Interviewer: The target is a GNAT family acetyltransferase from Actinomycetes: MTGGTGPTRHTALTGPTERTANTGRIDIRPVEPGSVVAQRILRSYFDDIGSRYHGRPVSEAETDAAMLEEPSDDLVPPHGLLLLAFDGETVLGCAGLRLLAGGTGELTRVYVAQNARGRGLGGLLLHETERLARRHGVTLLRLDTRSDLVEARGLYAKHGYGEVEPFSEGPYAQHWFAKELGHDDHDAG

The starting antibody Fv, numbered sequentially along each chain, is: VH: EVKLVESGGDLVKPGGSLKLSCAASGFTFSIYAMSWVRQTPDKRLEWVATIWGDGSSTYYPDSVKGRFTISRDNAKNTLYLQMSSLKSEDTAMYYCARTTVFSPHEFAYWGQGTTVTVSS VL: DIELTQSPSSLTVTAGEKVTMSCKSSQSNLYDLLGFNFPTWYQQKPGQPPKLLIYWTSTRASGVPDRFTGSGSGRDFTLTISSVQAEDLAVYYCQNNGGYSVTFGAGTKLELK

Predicted structure:
Amino acid sequence: MTGGTGPTRHTALTGPTERTANTGRIDIRPVEPGSVVAQRILRSYFDDIGSRYHGRPVSEAETDAAMLEEPSDDLVPPHGLLLLAFDGETVLGCAGLRLLAGGTGELTRVYVAQNARGRGLGGLLLHETERLARRHGVTLLRLDTRSDLVEARGLYAKHGYGEVEPFSEGPYAQHWFAKELGHDDHDAG
Amino acid sequence: EVKLVESGGDLVKPGGSLKLSCAASGFTFSIYAMSWVRQTPDKRLEWVATIWGDGSSTYYPDSVKGRFTISRDNAKNTLYLQMSSLKSEDTAMYYCARTTVFSPHEFAYWGQGTTVTVSS
Amino acid sequence: DIELTQSPSSLTVTAGEKVTMSCKSSQSNLYDLLGFNFPTWYQQKPGQPPKLLIYWTSTRASGVPDRFTGSGSGRDFTLTISSVQAEDLAVYYCQNNGGYSVTFGAGTKLELK
């Protein structure tokens, strides 16, 4: 359930040279991780990162194990949120936010389905996540990523994330990024 | 057609135990979070428990936590509620509920319910 | 611990009239502050289980007529029936669905004269 007349329509945050056709009806909203649609896109995310990590397709059992090892049940208030990008009822991607102490947020679960890539959805998800983080009082947003996810690192660099010293441990973390969120008053309020 | 059929409701004494069942059909059971919701004699609705589709996470309000256990058998398309240390306040019609695809707490389909009465 | 206060507790109206009922949340959470935490509405007719009526802001569940409209913001929500019909006799419940604190209002009973 969302407030008012529904979420603000977003267009891709990328420059005019990227193809963003058919993004005019993208609806980004929070969804509880236990929902059918959230579980489906999170499984795709873990399948993708697991397959890249191992250099081969992973089995259902391997994805099950990864999802248990890295639970998503904290991506709901008051601990965080999970955003899904919808085209009608079709889910095209997600982004998660964890709320940490000291005004720090952790960006996680950033994923765009393969058949939806090249449309600027990654930037749109980042922009909405940052907007919500600011409204919650987050002043520093951070994440880690793999070195073989070159397109993801490019996305973060384009959106003002800088590489920083390691702040986490884990088999998937090879690069660490952070962005200071200003006291930006961009809401139409 | 989505169908949910609860069973196992009975008259029990305070401190007793009871296990409710809900037979599900007409949908892919294992992908949906399922819940128990009860309606007390004064017609108030109270959420009782939720379990994720794969059974990996369960949730309860404080009023039943530690006394009630939700579980599921995805091979049998059956949802369960094990109740123990029953109190008079647990007297209610107990509904099995399936969610929308968008939220584990938007209850799109409800069974007809099974009645639990806790009385001396 | 979010409480939902529904008002009025009952309404008696004439068929064809417009009806508005209220659901107010006792506190804000992250979804409320961001405008995403509208209640879910249920209709319960005598002798029947509750039926999902409105979810996800103003989305009508399958088979729900367009005379039913959900609205609101912050902690103040409404359900409107634009022209009441005989089959709308029911108790209407709102429900908080902002995370794992799942609570229902006490209901608003709708009766026809």
């Amino acid at each position: 359930m969302t407030g008012g007349t529904g979420p603000t329509r977003h267009t891709a945050l990328t420059g005019p040279t990227e193809r963003t056709a058919n993004t005019g009806r993208i609806d980004i909203r929070p969804v509880e991780p236990g929902s059918v649609v959230a579980q489906r896109i999170l499984r795709s995310y873990f399948d993708d990162i697991g397959s890249r990590y191992h250099g081969r397709p992973v089995s259902e059992a391997e994805t099950d194990a990864a999802m248990l090892e890295e639970p998503s049940d904290d991506l709901v208030p008051p601990h965080g949120l999970l955003l899904l990008a919808f085209d009608g009822e079709t889910v095209l991607g997600c982004a998660g936010l964890r709320l940490l102490a000291g005004g720090t947020g952790e960006l996680t679960r950033v994923y765009v389905a393969q058949n939806a890539r090249g449309r600027g959805l990654g930037g749109l998800l980042l922009h909405e996540t940052e907007r919500l983080a600011r409204r919650h009082g987050v002043t520093l947003l951070r994440l880690d990523t793999r070195s073989d996810l070159v397109e993801a690192r490019g996305l973060y660099a384009k959106h003002g994330y800088g590489e920083v010293e390691p702040f986490s441990e884990g088999p998937y973390a090879q690069h660490w990024f952070a962005k200071e969120l200003g006291h930006d008053d961009h809401d139409a309020g | 057609e989505v169908k949910l059929v609860e069973s196992g409701g009975d008259l029990v004494k305070p401190g007793g135990s009871l296990k409710l069942s809900c037979a599900a059909s007409g949908f892919t059971f294992s992908i949906y979070a399922m819940s128990w919701v009860r309606q007390t004699p004064d017609k108030r609705l109270e959420w009782v428990a939720t379990i994720w589709g794969d059974g990996s996470s369960t949730y309860y309000p404080d009023s039943v936590k530690g006394r009630f256990t939700i579980s599921r058998d995805n091979a049998k398309n059956t949802l369960y509620l094990q109740m123990s240390s029953l109190k008079s306040e647990d007297t209610a019609m107990y509904y099995c509920a399936r969610t929308t695809v968008f939220s584990p707490h938007e209850f799109a389909y409800w069974g007809q319910g099974t009645t639990v009465t806790v009385s001396s | 611990d979010i409480e939902l206060t529904q008002s009025p507790s009952s309404l008696t109206v004439t068929a064809g009239e417009k009806v508005t009922m209220s659901c107010k949340s006792s506190q804000s959470n992250l979804y409320d502050l961001l405008g995403f935490n509208f209640p879910t509405w249920y209709q319960q007719k005598p002798g029947q289980p509750p039926k999902l009526l409105i979810y996800w802001t103003s989305t009508r569940a399958s088979g729900v007529p367009d005379r039913f409209t959900g609205s609101g913001s912050g902690r103040d929500f409404t359900l409107t029936i634009s022209s009441v019909q005989a089959e709308d006799l029911a108790v209407y419940y709102c429900q908080n669905n902002g995370g794992y604190s799942v609570t229902f209002g006490a209901g608003t009973k709708l009766e026809l004269k």

Designer: All structures and binding changes here are computed predictions, not measurements.

Interviewer: Does heavy p.Trp52Lys with light p.Gly35His improve predicted affinity?

Designer: No, it drops sharply. Heavy Trp52 in CDR-H2 rests against target Pro33, Gly34, Gln39 and Asp73, while light Gly35 in CDR-L1 has no lasting contact. Lysine probably cannot replace that broad ring, but the variant has no reliable pose, and either mutation could be responsible.

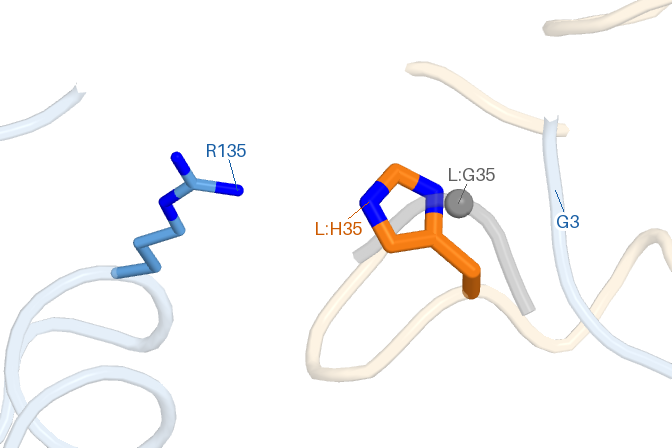
Light p.Gly35His is overlaid on the earlier pose near target Gly3 and Arg135, with the old side chain gray, the new one orange and target residues blue. Dashes in these pictures mark polar contacts in a single prediction; only those that persist from model to model count as bonds in the text.

Interviewer: True or false: light p.Gly99Ala is predicted to bind less tightly than the working design.

Designer: True, by a wide margin. This CDR-L3 glycine hydrogen-bonds to target Glu32 through its backbone. With alanine, no convincing complex emerges, perhaps because the methyl group crowds the site or restricts the loop.

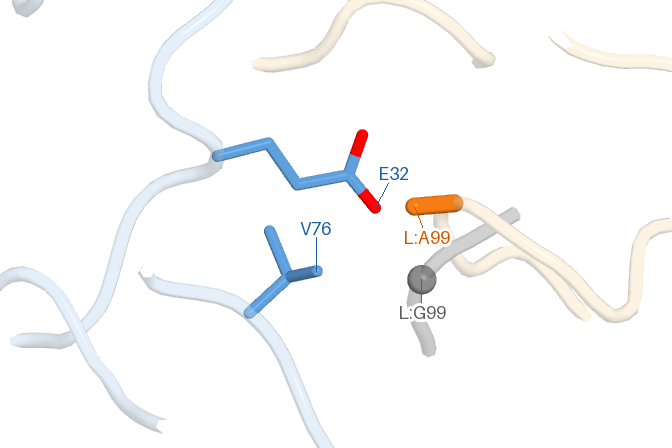
Light p.Gly99Ala is shown with target Glu32 and Val76.

Interviewer: Can heavy p.Trp52Asn with light p.Phe36Asn out-bind the working design in the model?

Designer: No, it falls far short. Heavy Trp52 and light Phe36, which lies against target Pro30 from CDR-L1, both become small and polar. Lost aromatic packing is a plausible cause, though the pose is too uncertain to show it.

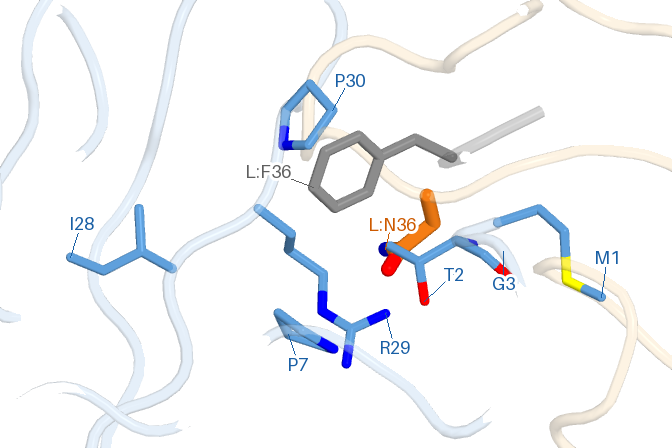
Light p.Phe36Asn is overlaid on the earlier pose near target Ile28, Arg29 and Pro30.

Interviewer: Is affinity expected to rise with heavy p.Phe102Met and light p.Phe36Ser?

Designer: No, it falls steeply, leaving no dependable pose. Heavy Phe102 in CDR-H3 normally meets target Val37 and Phe86. Methionine stays hydrophobic, whereas serine removes the ring beside target Pro30. I suspect the serine, but this pair cannot settle it.

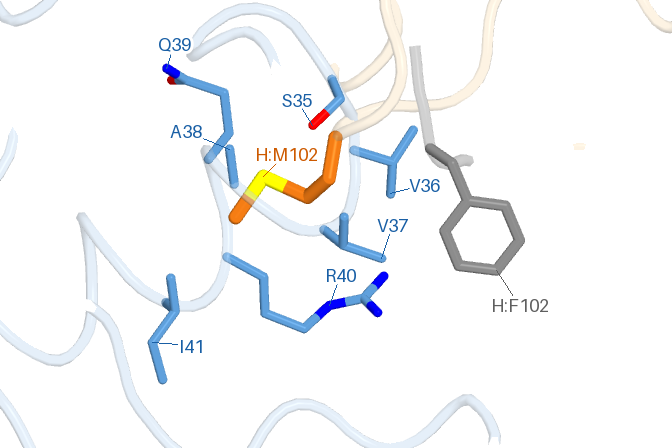
Heavy p.Phe102Met is overlaid on the earlier pose near target Ser35, Val36 and Val37.

Interviewer: True or false: heavy p.His105Tyr weakens predicted binding.

Designer: True, greatly. The CDR-H3 histidine hydrogen-bonds to target Glu32. Tyrosine can donate a hydrogen bond too, but its longer reach may not fit, and the model cannot place this variant with confidence.

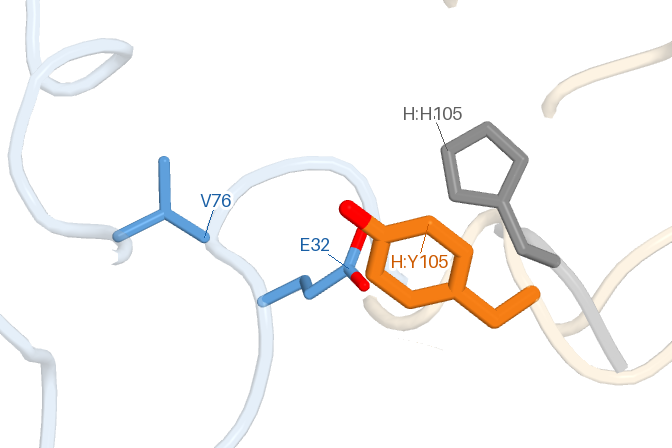
Heavy p.His105Tyr is overlaid on the earlier pose near target Glu32 and Val76.

Interviewer: Can heavy p.Val101Thr with heavy p.Ser103Asn beat the working design's predicted affinity?

Designer: No, it trails badly, with no trustworthy pose. In CDR-H3, Val101 joins target Val36 and Val37 through backbone hydrogen bonding and packing, while Ser103 grazes target Glu32 and Ser35. A hydroxyl may be unwelcome among the valines, or asparagine may crowd the loop.

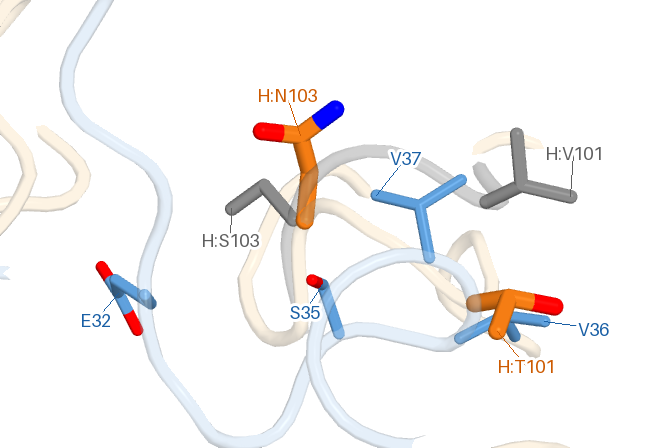
Heavy p.Val101Thr and p.Ser103Asn are overlaid on the earlier pose near target Glu32, Ser35, Val36 and Val37.

Interviewer: Does heavy p.Pro104Arg improve computed affinity?

Designer: No, it drops heavily. This CDR-H3 proline nestles against target Glu32, Gly34 and Ser35. Arginine could in principle pair with the glutamate, but no credible pose forms, suggesting it is too bulky here.

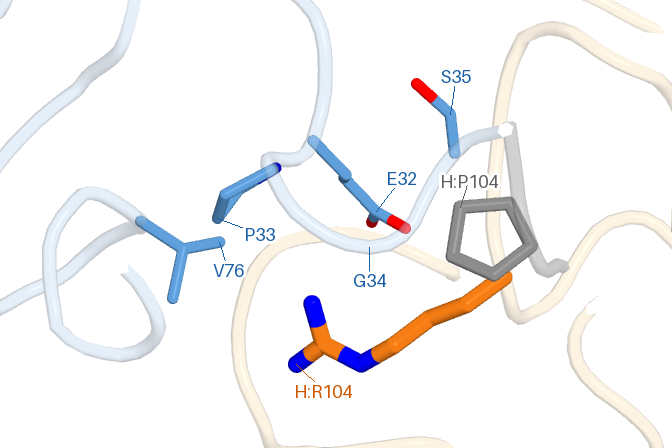
Heavy p.Pro104Arg is shown with target Glu32, Gly34 and Ser35.

Interviewer: True or false: light p.Tyr100Trp is expected to bind less tightly.

Designer: False; it binds more tightly in the model and joins the working design. The CDR-L3 tyrosine leans on target Val76, whereas tryptophan only brushes target Pro77. The pose moves, and these contacts don't explain the gain.

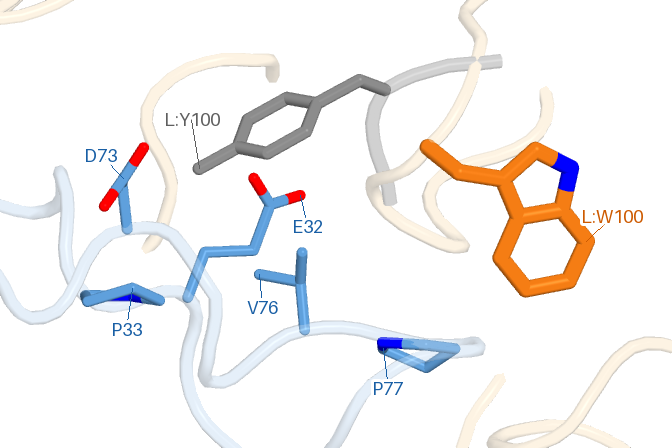
Light p.Tyr100Trp is shown with target Asp73, Val76 and Pro77.

Interviewer: Can heavy p.Trp52Arg with light p.Leu30Phe out-bind that design computationally?

Designer: No, it falls well behind, without a settled pose. Light Leu30 in CDR-L1 touches target Pro77 and His136, where phenylalanine may be too large. Losing the heavy Trp52 ring could equally be the cause.

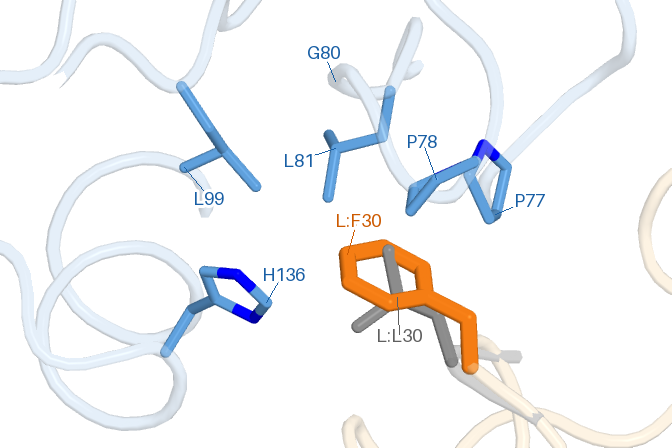
Light p.Leu30Phe is shown with target Pro77, Leu81 and His136.

Interviewer: Does heavy p.His105Ser raise predicted affinity?

Designer: No, it drops. Serine hardly reaches target Glu32, the hydrogen bond disappears and the pose changes. Together with the tyrosine result, this suggests histidine has the length this site needs.

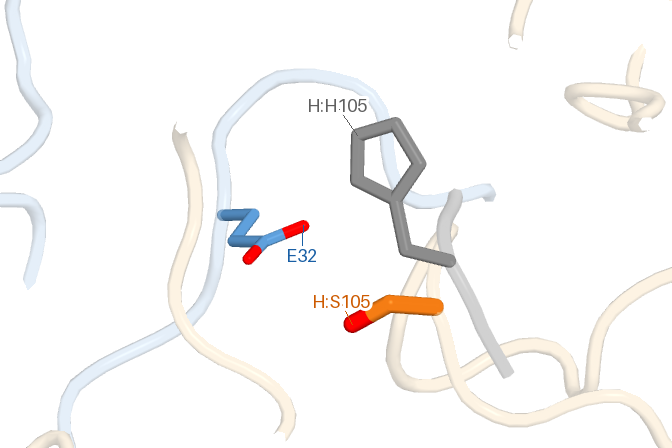
Heavy p.His105Ser is shown with target Glu32.

Interviewer: True or false: heavy p.Ser57Arg with light p.Asn97Tyr loosens modelled binding.

Designer: False; it tightens, and both mutations carry forward. In CDR-H2, heavy Ser57 only skims target Asp73, but arginine lies against it and forms a salt bridge. In CDR-L3, light Tyr97 packs against target Glu32, which asparagine scarcely reaches. Light Phe38 also gains contact with target Pro30. Longer side chains appear to close gaps, though neither mutation can take sole credit.

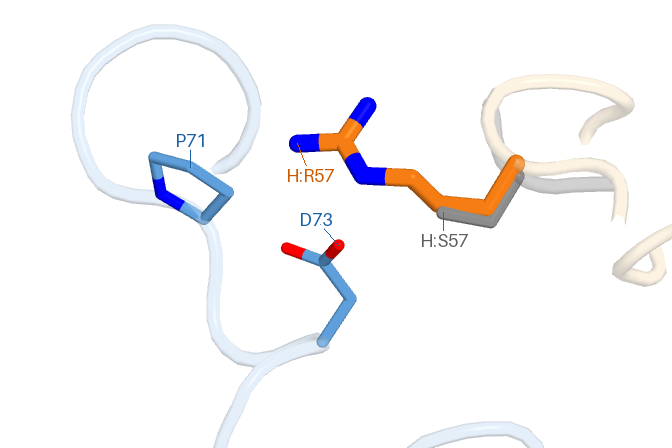
Heavy p.Ser57Arg is shown with target Pro71 and Asp73.

Interviewer: Can heavy p.Phe102Leu with light p.Leu34Ile bind better in the prediction?

Designer: No, it roughly ties, so the working design stays. Heavy Leu102 still meets target Val37 and Phe86. Light Ile34 in CDR-L1 keeps target Leu81 and Leu132 and adds His136, but loses the backbone hydrogen bond to target Arg135. Both sites seem to tolerate a similar hydrophobic residue.

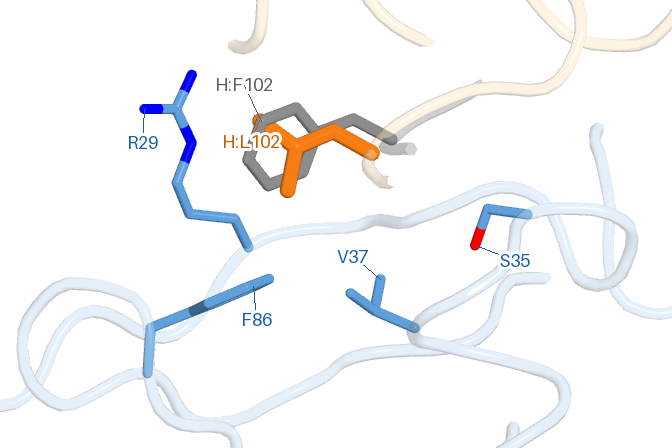
Heavy p.Phe102Leu is shown with target Val37 and Phe86.

Interviewer: Do heavy p.Trp52Arg and light p.Gly35Arg improve expected affinity?

Designer: No, it drops sharply. Heavy Arg52 forms a salt bridge with target Asp73 and still touches Gly34, but gives up Pro33 and Gln39. Light position 35, previously just grazing target Arg135, now puts a positive charge near target Arg131. The shifted pose adds a hydrogen bond from heavy Ser103 to target Glu32 and packing of light Trp56 against target Phe86. Lost ring contacts and repulsion may outweigh these gains.

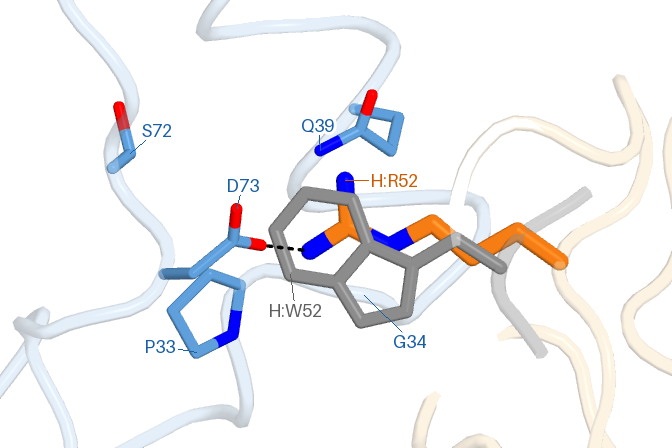
Heavy p.Trp52Arg is shown with target Pro33, Gly34, Gln39 and Asp73.

Interviewer: True or false: heavy p.Tyr32Glu is predicted to bind less tightly.

Designer: True. The CDR-H1 tyrosine covers target Val36, which glutamate hardly contacts. As the pose shifts, heavy Ile31 also leaves that valine, although heavy Ser103 gains a hydrogen bond to target Glu32. A charged group is probably a poor partner for this hydrophobic spot.

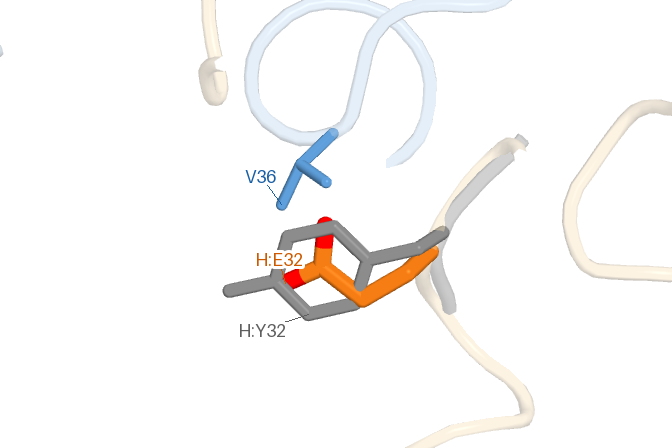
Heavy p.Tyr32Glu is shown with target Val36.

Interviewer: Can heavy p.Pro104Thr with light p.Gly98Tyr out-bind the working design in the model?

Designer: No, it comes out about level and is not kept. Heavy Thr104 hydrogen-bonds to target Glu32 through backbone and side chain, keeping Gly34 but losing Ser35. Light Tyr98 in CDR-L3 reaches target Pro78, where glycine only brushes target Glu32 and Pro77. The altered pose adds hydrogen bonds from heavy Tyr59 to target Asp73 and light Gly99 to target Pro77. However, light Phe36 leaves target Leu132, and light Phe38 leaves target Pro30. Gains and losses seem to cancel.

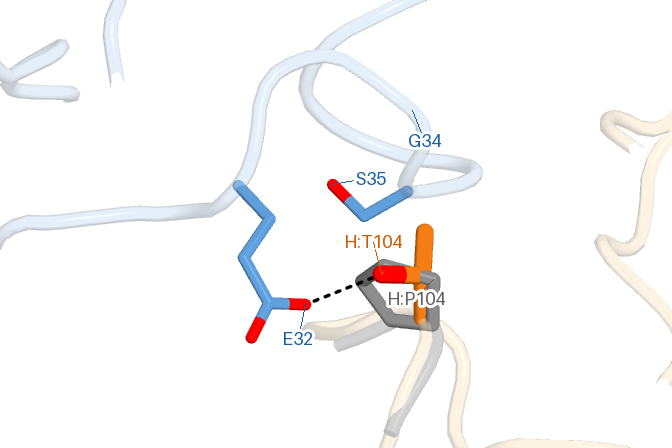
Heavy p.Pro104Thr is shown with target Glu32, Gly34 and Ser35.

Interviewer: Does light p.Phe38Tyr with light p.Trp100Tyr improve predicted affinity?

Designer: Yes, and both enter the working design. In CDR-L1, Phe38 simply rests on target Pro30. Tyrosine hydrogen-bonds to that proline's backbone and to target Arg29, and packs against the arginine too. Light position 100 reverts to tyrosine, trading faint contact with target Asp73 and Pro77 for packing on Val76. The added hydroxyl at 38 is a plausible explanation, but it is not tested alone.

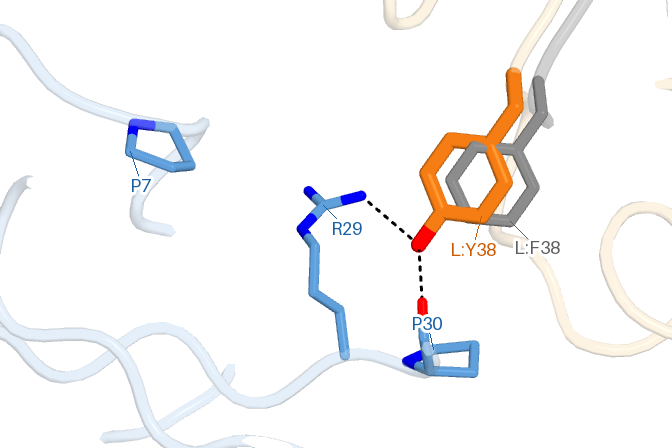
Light p.Phe38Tyr is shown with target Pro7, Arg29 and Pro30.

Interviewer: True or false: heavy p.His105Ser with light p.Tyr31Trp weakens computed binding.

Designer: True. Serine again forfeits the hydrogen bond to target Glu32. Light Trp31 in CDR-L1 keeps target Pro30, Glu32 and Pro77 but exchanges Leu81 for Val31. In the shifted pose, light Tyr100 engages target Asp73, while hydrogen bonds from light Leu33 and Leu34 to target Arg135, and from light Tyr38 to target Arg29, vanish. Serine alone already hurts in an earlier design, so tryptophan's share is unclear.

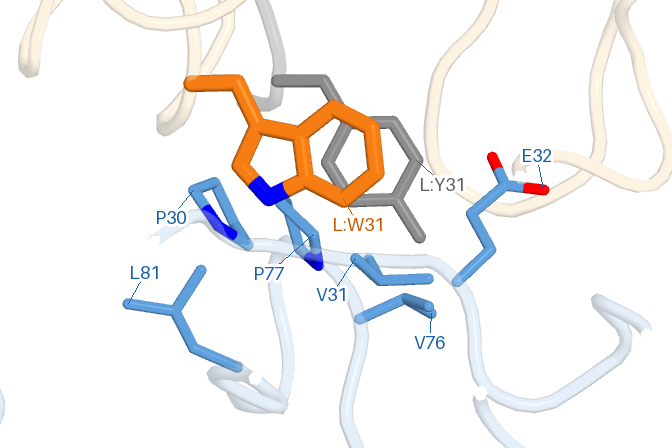
Light p.Tyr31Trp is shown with target Pro30, Val31, Glu32, Pro77 and Leu81.

Interviewer: Which design is best overall?

Designer: The one carrying heavy p.Ser57Arg, light p.Phe38Tyr and light p.Asn97Tyr. It has a confident modelled interface and is predicted to bind far better than the start: VH: EVKLVESGGDLVKPGGSLKLSCAASGFTFSIYAMSWVRQTPDKRLEWVATIWGDGSRTYYPDSVKGRFTISRDNAKNTLYLQMSSLKSEDTAMYYCARTTVFSPHEFAYWGQGTTVTVSS VL: DIELTQSPSSLTVTAGEKVTMSCKSSQSNLYDLLGFNYPTWYQQKPGQPPKLLIYWTSTRASGVPDRFTGSGSGRDFTLTISSVQAEDLAVYYCQNYGGYSVTFGAGTKLELK

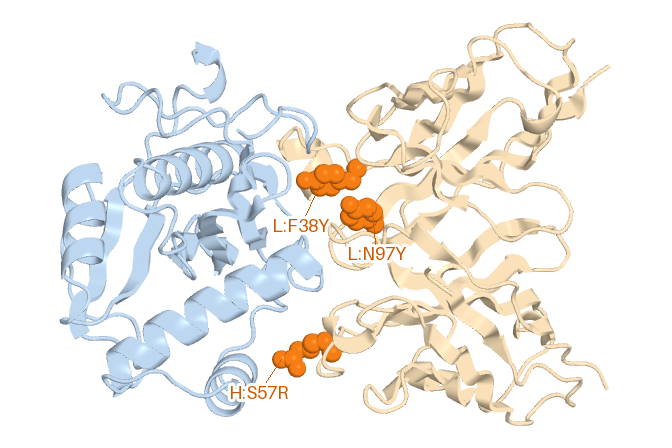
The final complex shows the target in pale blue and the binder in pale orange, with side chains that differ from the start as orange spheres.

Interviewer: What does this target want from a binder?

Designer: The predictions favor a close fit around target Glu32: histidine at heavy 105, glycine at light 99 and a compact residue at heavy 104. They favor hydrophobic cover for target Val36, Val37 and Phe86 from heavy Tyr32, Val101 and phenylalanine or leucine at 102, and for target Leu81 and Leu132 from leucine or isoleucine at light 34. Rings at heavy 52 and light 36 look worth keeping, although they are only replaced in paired mutations.

The retained gains also come from pairs. They favor arginine at heavy 57 facing target Asp73, tyrosine at light 97 against target Glu32, and tyrosine at light 38 bonding to target Arg29 and Pro30. The predictions argue against extra bulk at heavy 104, heavy 105 or light 99, charge beside target Val36, and possibly positive charge near target Arg131.